Substitutions in a minibinder against a DUF1840 protein

The target was a DUF1840 domain-containing protein from Burkholderiales. Its binding site combined a beta strand, a neighbouring helix and the loops leading into them. Every structure and outcome described here was predicted by computer, and none was tested in the laboratory.

Target sequence: MLYKFKSQADSDLFMNQGPAERILAIIGKPAGPQGIIEPGDMAQAIAKLEAAVAAEGQADPSTATAAEPAATAPGGAQPITLHQRAWPFIQLLKRSLEADKPIVWGV

Starting sequence of the 89-residue minibinder: GIRELTREVRASDVPDLELAIVKVRIRASSPEIELLSVRIRRNGVWRDRPVADFALLIREKKDGTLIVSLLVADIRPDDILVYRLRYRA

Predicted starting complex, target first:
């Protein structure tokens, strides 16, 4: 399933179901065929996503001495980070908050 | 119809290598874009990389132009990346 996030403040953003639902869960929105993020919720959504990105960076290979080195994963290390996946969504939120425009999907 | 596109990118030209997001603009009738192949040249050697190690992220501008972002892991400043996309024109 392909999510299409729309805002009058920015271009449409398409995301595959897995990454999209992960991002929605982080910001406290239910996954589903349609939804809305109101401008009044966007500052908190941005803060939650940025905190999740920061937490991913702190759980980095500093635990590699105790944790399995990533050499055994298919394709090596974890190839795509939350930082990479969330960054365009964070930009969409920031632009939409600045313009006072909601983000919608499924409509 | 169905079109294919090949792009060559020097990693040194990527503005923010920590994000490792490589972009191309495509005029397409559908956001359903397929990544066909990725090759990387590192230390003078070309290697095929599994497409499953990469992800596409699509934005559609108001004028209908798609910005196709290839999310790339394990890229170094001296790498050359060649990738192929399939899309509907």
């Amino acid at each position: 399933m392909l999510y299409k996030f729309k805002s009058q403040a920015d271009s449409d953003l398409f995301m595959n179901q897995g990454p999209a639902e992960r991002i929605l869960a982080i910001i406290g929105k239910p996954a589903g065929p349609q939804g809305i993020i109101e401008p009044g919720d966007m500052a908190q959504a941005i803060a939650k996503l940025e905190a999740a990105v920061a937490a991913e960076g702190q759980a980095d290979p500093s635990t590699a001495t105790a944790a399995e080195p990533a050499a055994t994963a298919p394709g090596g290390a974890q190839p795509i980070t939350l930082h990479q996946r969330a960054w365009p969504f964070i930009q969409l939120l920031k632009r939409s908050l600045e313009a006072d425009k909601p983000i919608v999907w499924g409509v | 119809g169905i079109r294919e596109l090949t792009r060559e990118v020097r990693a040194s030209d990527v503005p923010d290598l920590e994000l490792a997001i490589v972009k191309v603009r495509i005029r397409a009738s559908s956001p359903e874009i397929e990544l066909l192949s990725v090759r990387i040249r590192r230390n003078g050697v070309w290697r095929d990389r599994p497409v499953a190690d990469f992800a596409l992220l699509i934005r559609e501008k108001k004028d209908g132009t798609l910005i196709v972002s290839l999310l790339v892991a394990d890229i170094r400043p001296d790498d050359i990346l060649v990738y192929r996309l399939r899309y509907r024109a």

In the starting model, binder Ile58 and Glu60 paired backbone to backbone with target Phe14 and Asp12. Binder Leu19, Leu57 and Leu71 rested against the target helix carrying His83, Gln84, Arg85, Trp87 and Pro88. All substitutions were in the binder, and each mutant was compared with the parent sequence, meaning the best design up to that point.

Ala73→Leu was predicted to be very harmful. The alanine, in a binder loop, had only grazed target Gln78, Pro79 and Ile80, and with leucine the binder could not be placed reliably on the target. There may have been too little room for a long, branched side chain.

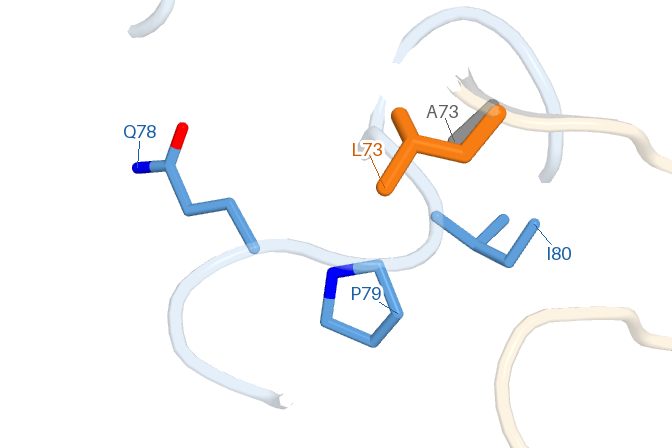
Ala73→Leu near target Gln78, Pro79 and Ile80, with the old side chain in gray, the new one in orange and target residues in blue. In every panel, a dashed line is a polar contact in that particular model; the text counts only contacts that most of the models share.

Leu57→Ile was predicted to boost binding, and this mutant became the parent sequence. On the binder's pairing strand, leucine had touched target Leu13 and Pro88, whereas isoleucine met Met15, Arg85 and Pro88. Isoleucine branches close to the backbone, which generally suits strands, and its shape probably fitted better between the target's strand and helix.

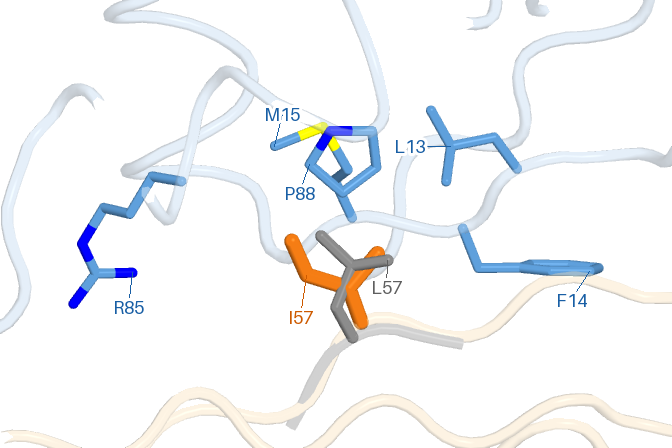
Leu57→Ile among target Leu13, Met15, Arg85 and Pro88.

Ala73→Pro was predicted to be harmless but no improvement, so it was not kept. Proline settled against target Pro79 and Ile80, and binder Asp74 reached target Ala77, while binder Ile57 lost touch with target Arg85. The compact ring apparently fitted where leucine had not.

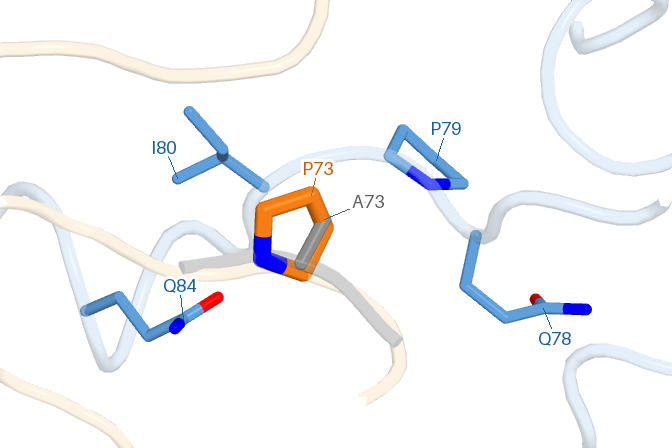
Ala73→Pro beside target Gln78, Pro79 and Ile80.

With Leu71→Glu, predicted binding diminished sharply. From another binder strand, the leucine had lain against target Ile80, Gln84 and Arg85, and the mutant gave no trustworthy arrangement of the complex. A nearby arginine might seem to invite an acid, but burying a charge in place of hydrophobic packing probably cost more than a salt bridge could repay.

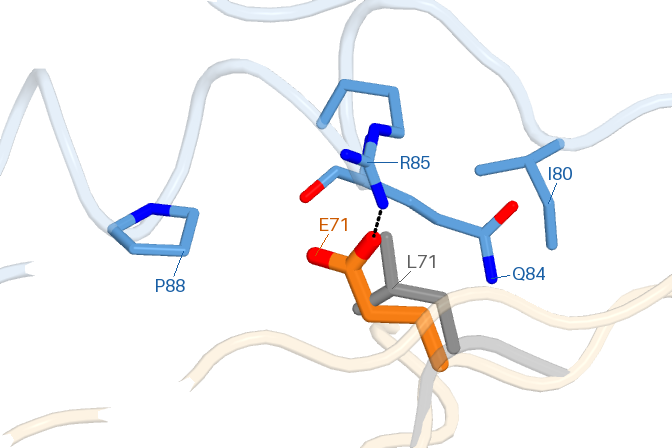
Leu71→Glu with target Ile80, Gln84 and Arg85.

Asp53→Asn was predicted to be neutral, and the parent sequence stayed. Either residue in this binder loop only brushed target Ala77 and Ile80, suggesting that the charge mattered little. Binder Ile57 again lost its contact with target Arg85 at no evident cost.

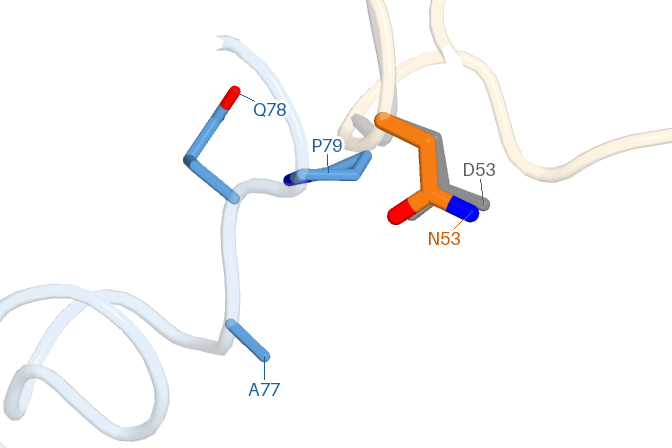
Asp53→Asn near target Ala77, Gln78 and Pro79.

Ile58→Trp was predicted to be harmful. Tryptophan preserved both the backbone hydrogen bond and the packing with target Phe14, and also reached target Leu2. These contacts did not explain the decline, although isoleucine may have supported the pairing strand better.

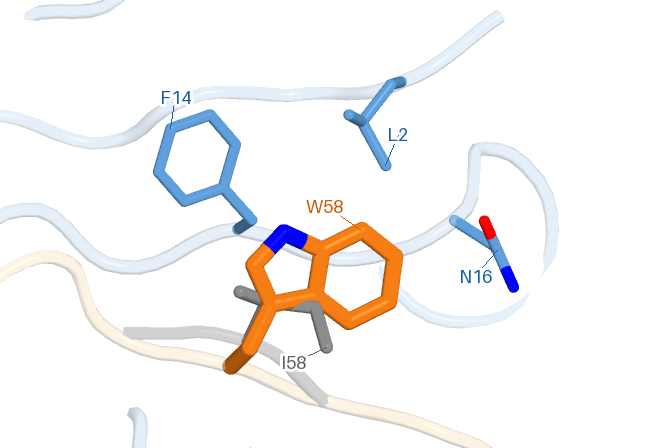
Ile58→Trp with target Leu2, Phe14 and Asn16.

Ala55→Asp was predicted to boost binding greatly and was carried forward. Alanine, early in the pairing strand, had scarcely reached target Ile80 and Arg85. Aspartate formed a hydrogen bond with target Asn16 and a salt bridge with Arg85, and supplying a partner to these polar groups probably drove the gain. Elsewhere, binder Ala20 gained a backbone hydrogen bond to target Gln84, and binder Ile57 and Asp74 met target Leu13 and Ala77, respectively.

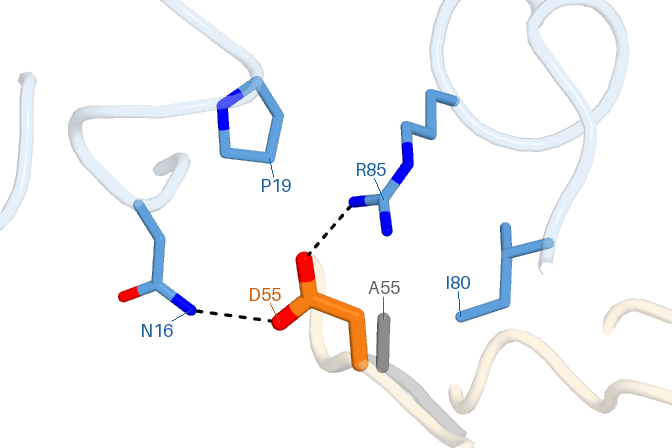
Ala55→Asp among target Asn16, Pro19, Ile80 and Arg85.

The double mutant Glu60→Gly/Ala73→Pro was predicted to be helpful and became the parent sequence. Glycine kept the backbone pairing with target Asp12 while removing a negative charge from beside that acid. Proline extended the alanine's contact with target Pro79 to include Ile80. Binder Arg59 also gained a hydrogen bond to the backbone of target Asp12, while binder Leu71 parted from target Gln84. Relief of repulsion was a plausible cause, since proline alone had been neutral, but that was in an earlier background and glycine was never tried alone.

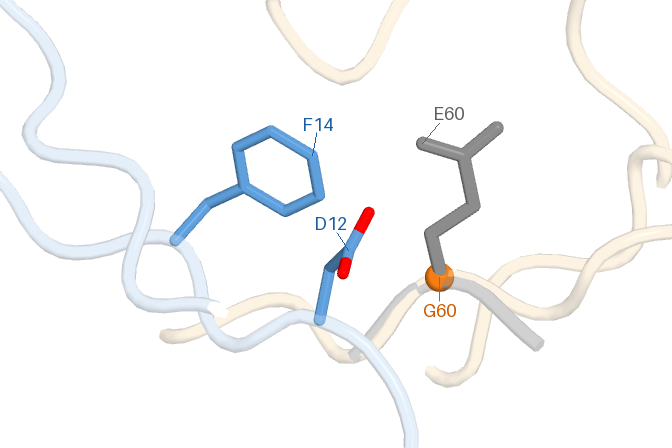
Glu60→Gly beside target Asp12 and Phe14.

Ala20→Gly/Ile57→Leu was predicted to diminish binding. Glycine retained the loop's backbone hydrogen bond to target Gln84, and leucine still touched target Leu13, Met15 and Pro88, though not Arg85. The outcome agreed with the earlier preference for isoleucine, but a more flexible loop could also have contributed.

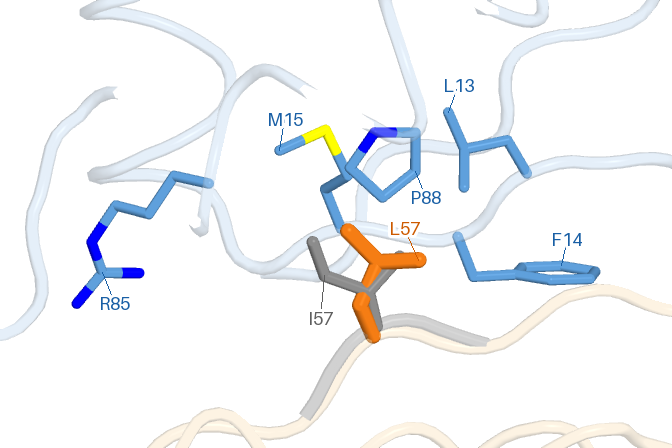
Ile57→Leu among target Leu13, Met15, Arg85 and Pro88.

For Leu19→Ala/Ile57→Phe, the predicted effect was harmful. Alanine kept the backbone hydrogen bond to target Gln84 but gave up leucine's packing against His83 and Trp87. Phenylalanine reached target Trp87 and let go of Met15 and Arg85, and binder Ala20 lost its bond to Gln84. Either too little bulk in the loop or too much on the strand could have been responsible.

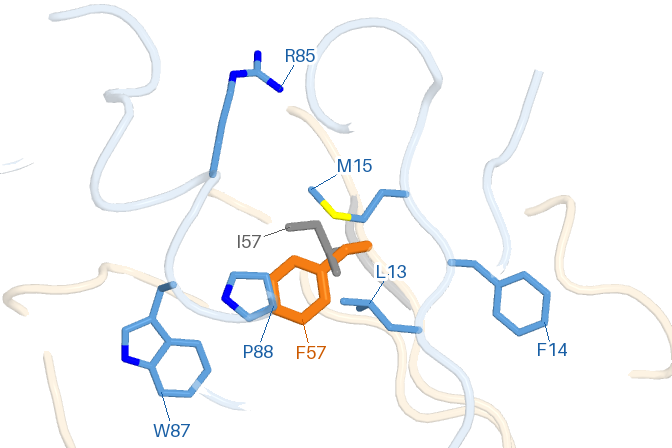
Ile57→Phe with target Leu13, Met15, Arg85, Trp87 and Pro88.

Leu19→Val/Leu71→Ile was predicted to be severely harmful. Valine retained the same target partners, while isoleucine at position 71 kept target Ile80 and exchanged Arg85 for Gln84. Nearby, binder Ile21 moved from target Trp87 to Pro88, and binder Ala20 and Ile57 lost their links to Gln84 and Arg85, respectively. Neither substitution could be blamed alone, but as both preserved hydrophobicity, side-chain shape seemed to matter along this helix.

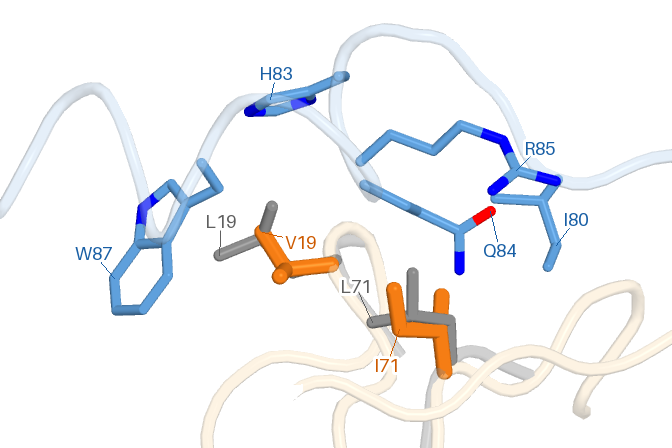
Leu19→Val/Leu71→Ile with target Ile80, His83, Gln84, Arg85 and Trp87.

Asp55→Ile greatly diminished predicted binding. Isoleucine lay against target Pro19, Ile80 and Arg85, but could form neither the hydrogen bond to Asn16 nor the salt bridge with Arg85. With both alanine and isoleucine far behind aspartate, this position appeared to need polar complementarity more than filled space.

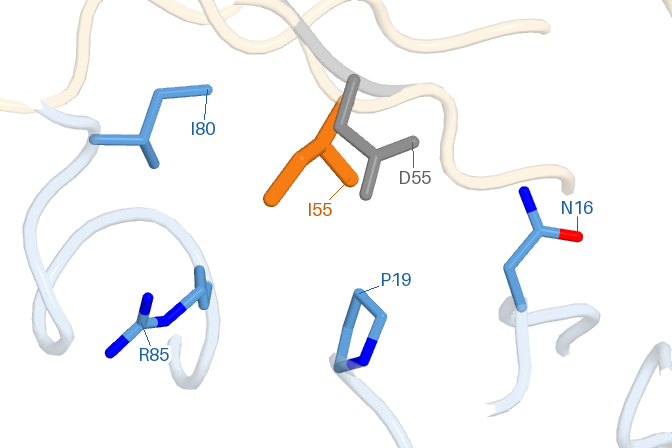
Asp55→Ile among target Asn16, Pro19, Ile80 and Arg85.

Glu32→Val/Arg59→Asn was predicted to be harmless, with no gain, and was not retained. Binder loop position 32 remained at the fringe of target Leu2. Arg59 had formed a salt bridge with target Asp10, hydrogen bonded to the backbone of Ser11 and Asp12, and touched Ser11 and Leu13, whereas asparagine offered only a hydrogen bond to Ser11. The arginine had also sat near target Arg95, so removing that repulsion may have offset the losses.

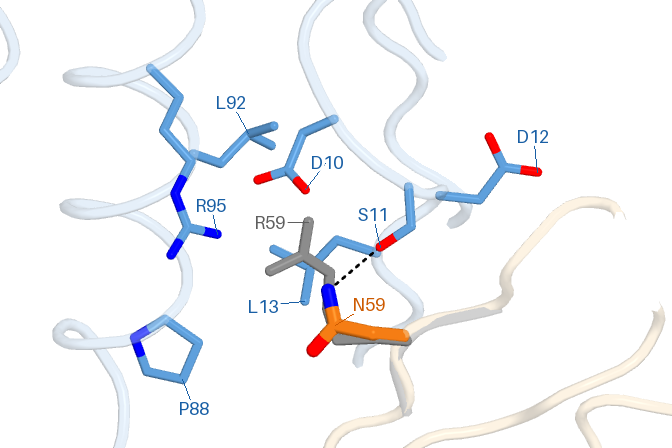
Arg59→Asn near target Asp10, Ser11, Asp12 and Arg95.

Leu19→Glu/Arg59→Pro was predicted to diminish binding drastically. No dependable model of the complex emerged, so the new contacts could not be read. Glutamate put a charge where leucine had covered target His83 and Trp87, and proline, which lacks a backbone amide hydrogen and suits strands poorly, may have distorted the pairing near target Asp12.

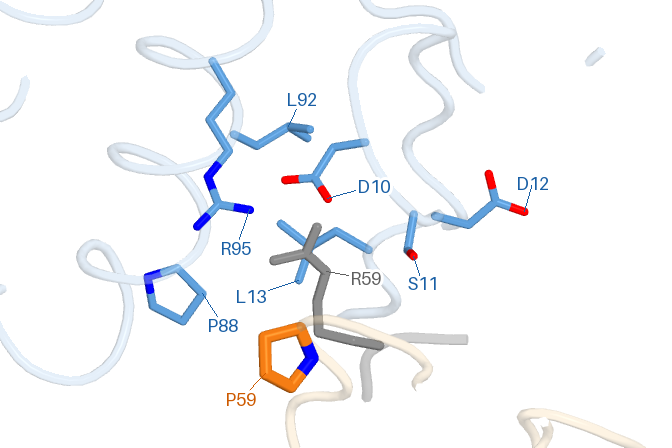
Arg59→Pro near target Asp10, Ser11, Asp12 and Leu13.

Asp53→Leu left predicted binding essentially unchanged and was not adopted. Aspartate had skimmed target Ala77 and Ile80, and leucine only skimmed Ile80. Acidic, neutral polar and hydrophobic residues had now fared alike here, as expected at the edge of an interface.

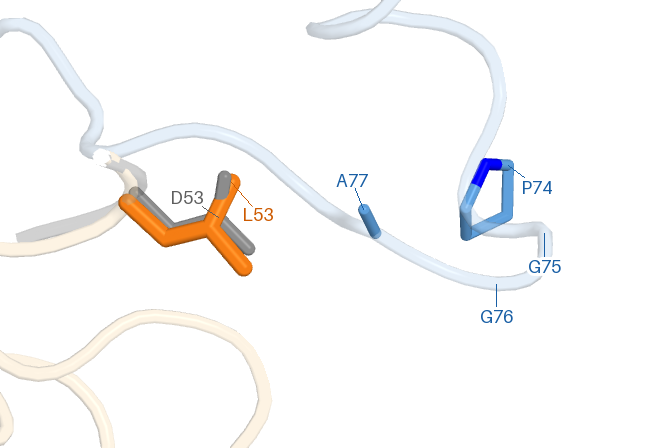
Asp53→Leu near target Pro74, Gly75, Gly76 and Ala77.

On its own, Leu19→Glu was predicted to be very harmful. Glutamate kept the backbone hydrogen bond to target Gln84 and the contact with Trp87, but lost His83, and binder Ile21 came away from Trp87. These aromatic rings seemed to favor a hydrophobic neighbour. This substitution could therefore have accounted for the decline seen alongside Arg59→Pro, leaving that proline's own effect unknown.

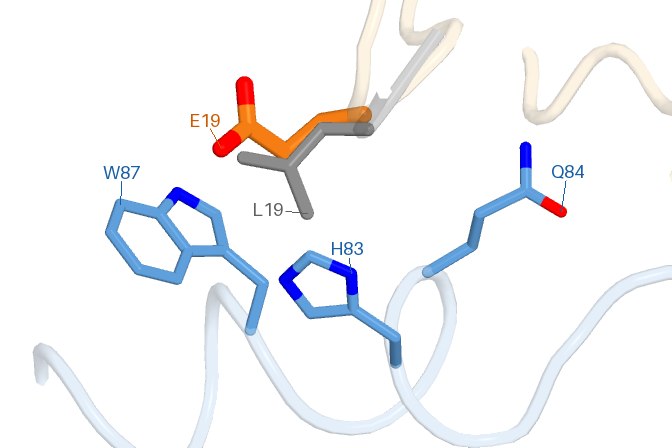
Leu19→Glu beside target His83, Gln84 and Trp87.

Leu19→Gln/Phe54→Met was predicted to diminish binding. Glutamine kept leucine's contacts and added a hydrogen bond to target His83, while binder loop position 54 stayed in marginal contact with target Ile80. However, binder Ala20, Ile21 and Ile57 lost their links to target Gln84, Trp87 and Leu13, respectively. A neutral amide was perhaps less disruptive than glutamate yet still inferior to leucine, although methionine's share could not be separated.

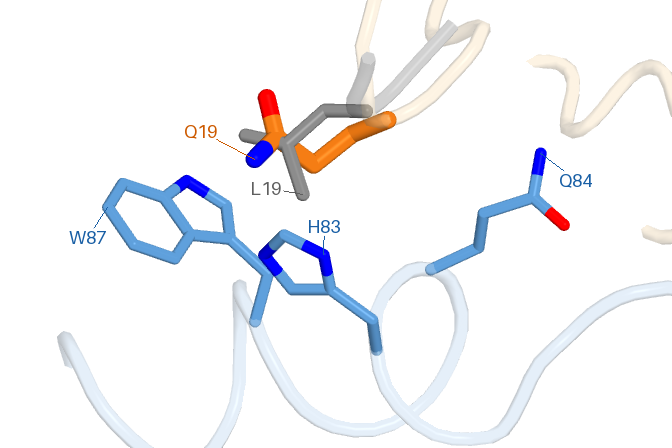
Leu19→Gln beside target His83, Gln84 and Trp87.

Arg7→Gln was predicted to make no real difference, and the parent sequence stood. Neither side chain, on the binder's first strand, made lasting contact with the target.

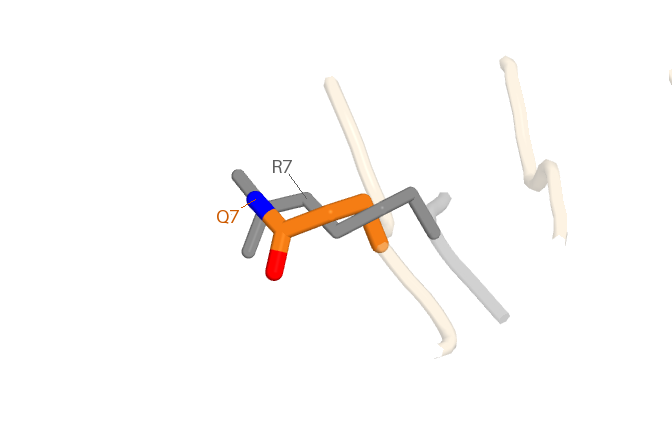
Arg7→Gln, with no target residue near enough to be drawn.

The best design overall carried Ala55→Asp/Leu57→Ile/Glu60→Gly/Ala73→Pro. It was predicted to bind far better than the starting sequence, and its interface was modelled with confidence.

Final sequence: GIRELTREVRASDVPDLELAIVKVRIRASSPEIELLSVRIRRNGVWRDRPVADFDLIIRGKKDGTLIVSLLVPDIRPDDILVYRLRYRA

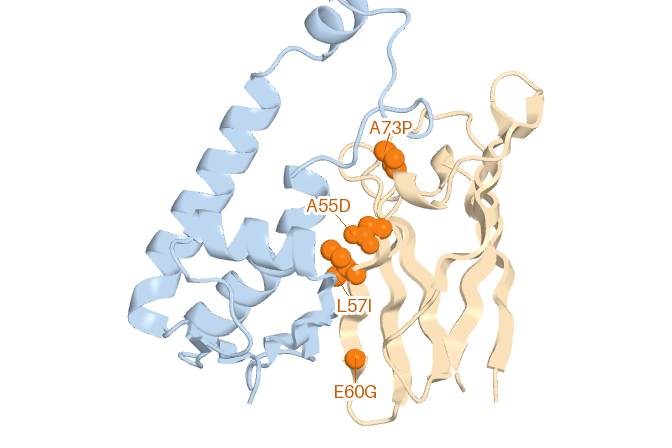
The whole final complex, with the target in pale blue, the binder in pale orange and the side chains that differ from the start as orange spheres.

Taken together, the predictions favored a binder strand paired with target Asp12 and Phe14 through binder positions 60 and 58. Along that strand, they preferred aspartate at 55 to meet target Asn16 and Arg85, isoleucine at 57 between the target's strand and helix, and isoleucine over tryptophan at 58. They also favored leucine at binder position 19, against target His83 and Trp87, and at 71, against target Ile80 and Arg85. Binder Gly60 and Pro73 helped as a pair, while binder positions 7, 32 and 53 tolerated the changes tried, and 59 accepted asparagine in a double mutant.

The predictions argued against an acid at binder position 19 or 71, a hydrophobic residue at 55 and leucine at 73. They also disfavored replacing binder Leu19 and Leu71 together with beta-branched residues, suggesting that the target helix called for hydrophobic side chains of a particular shape.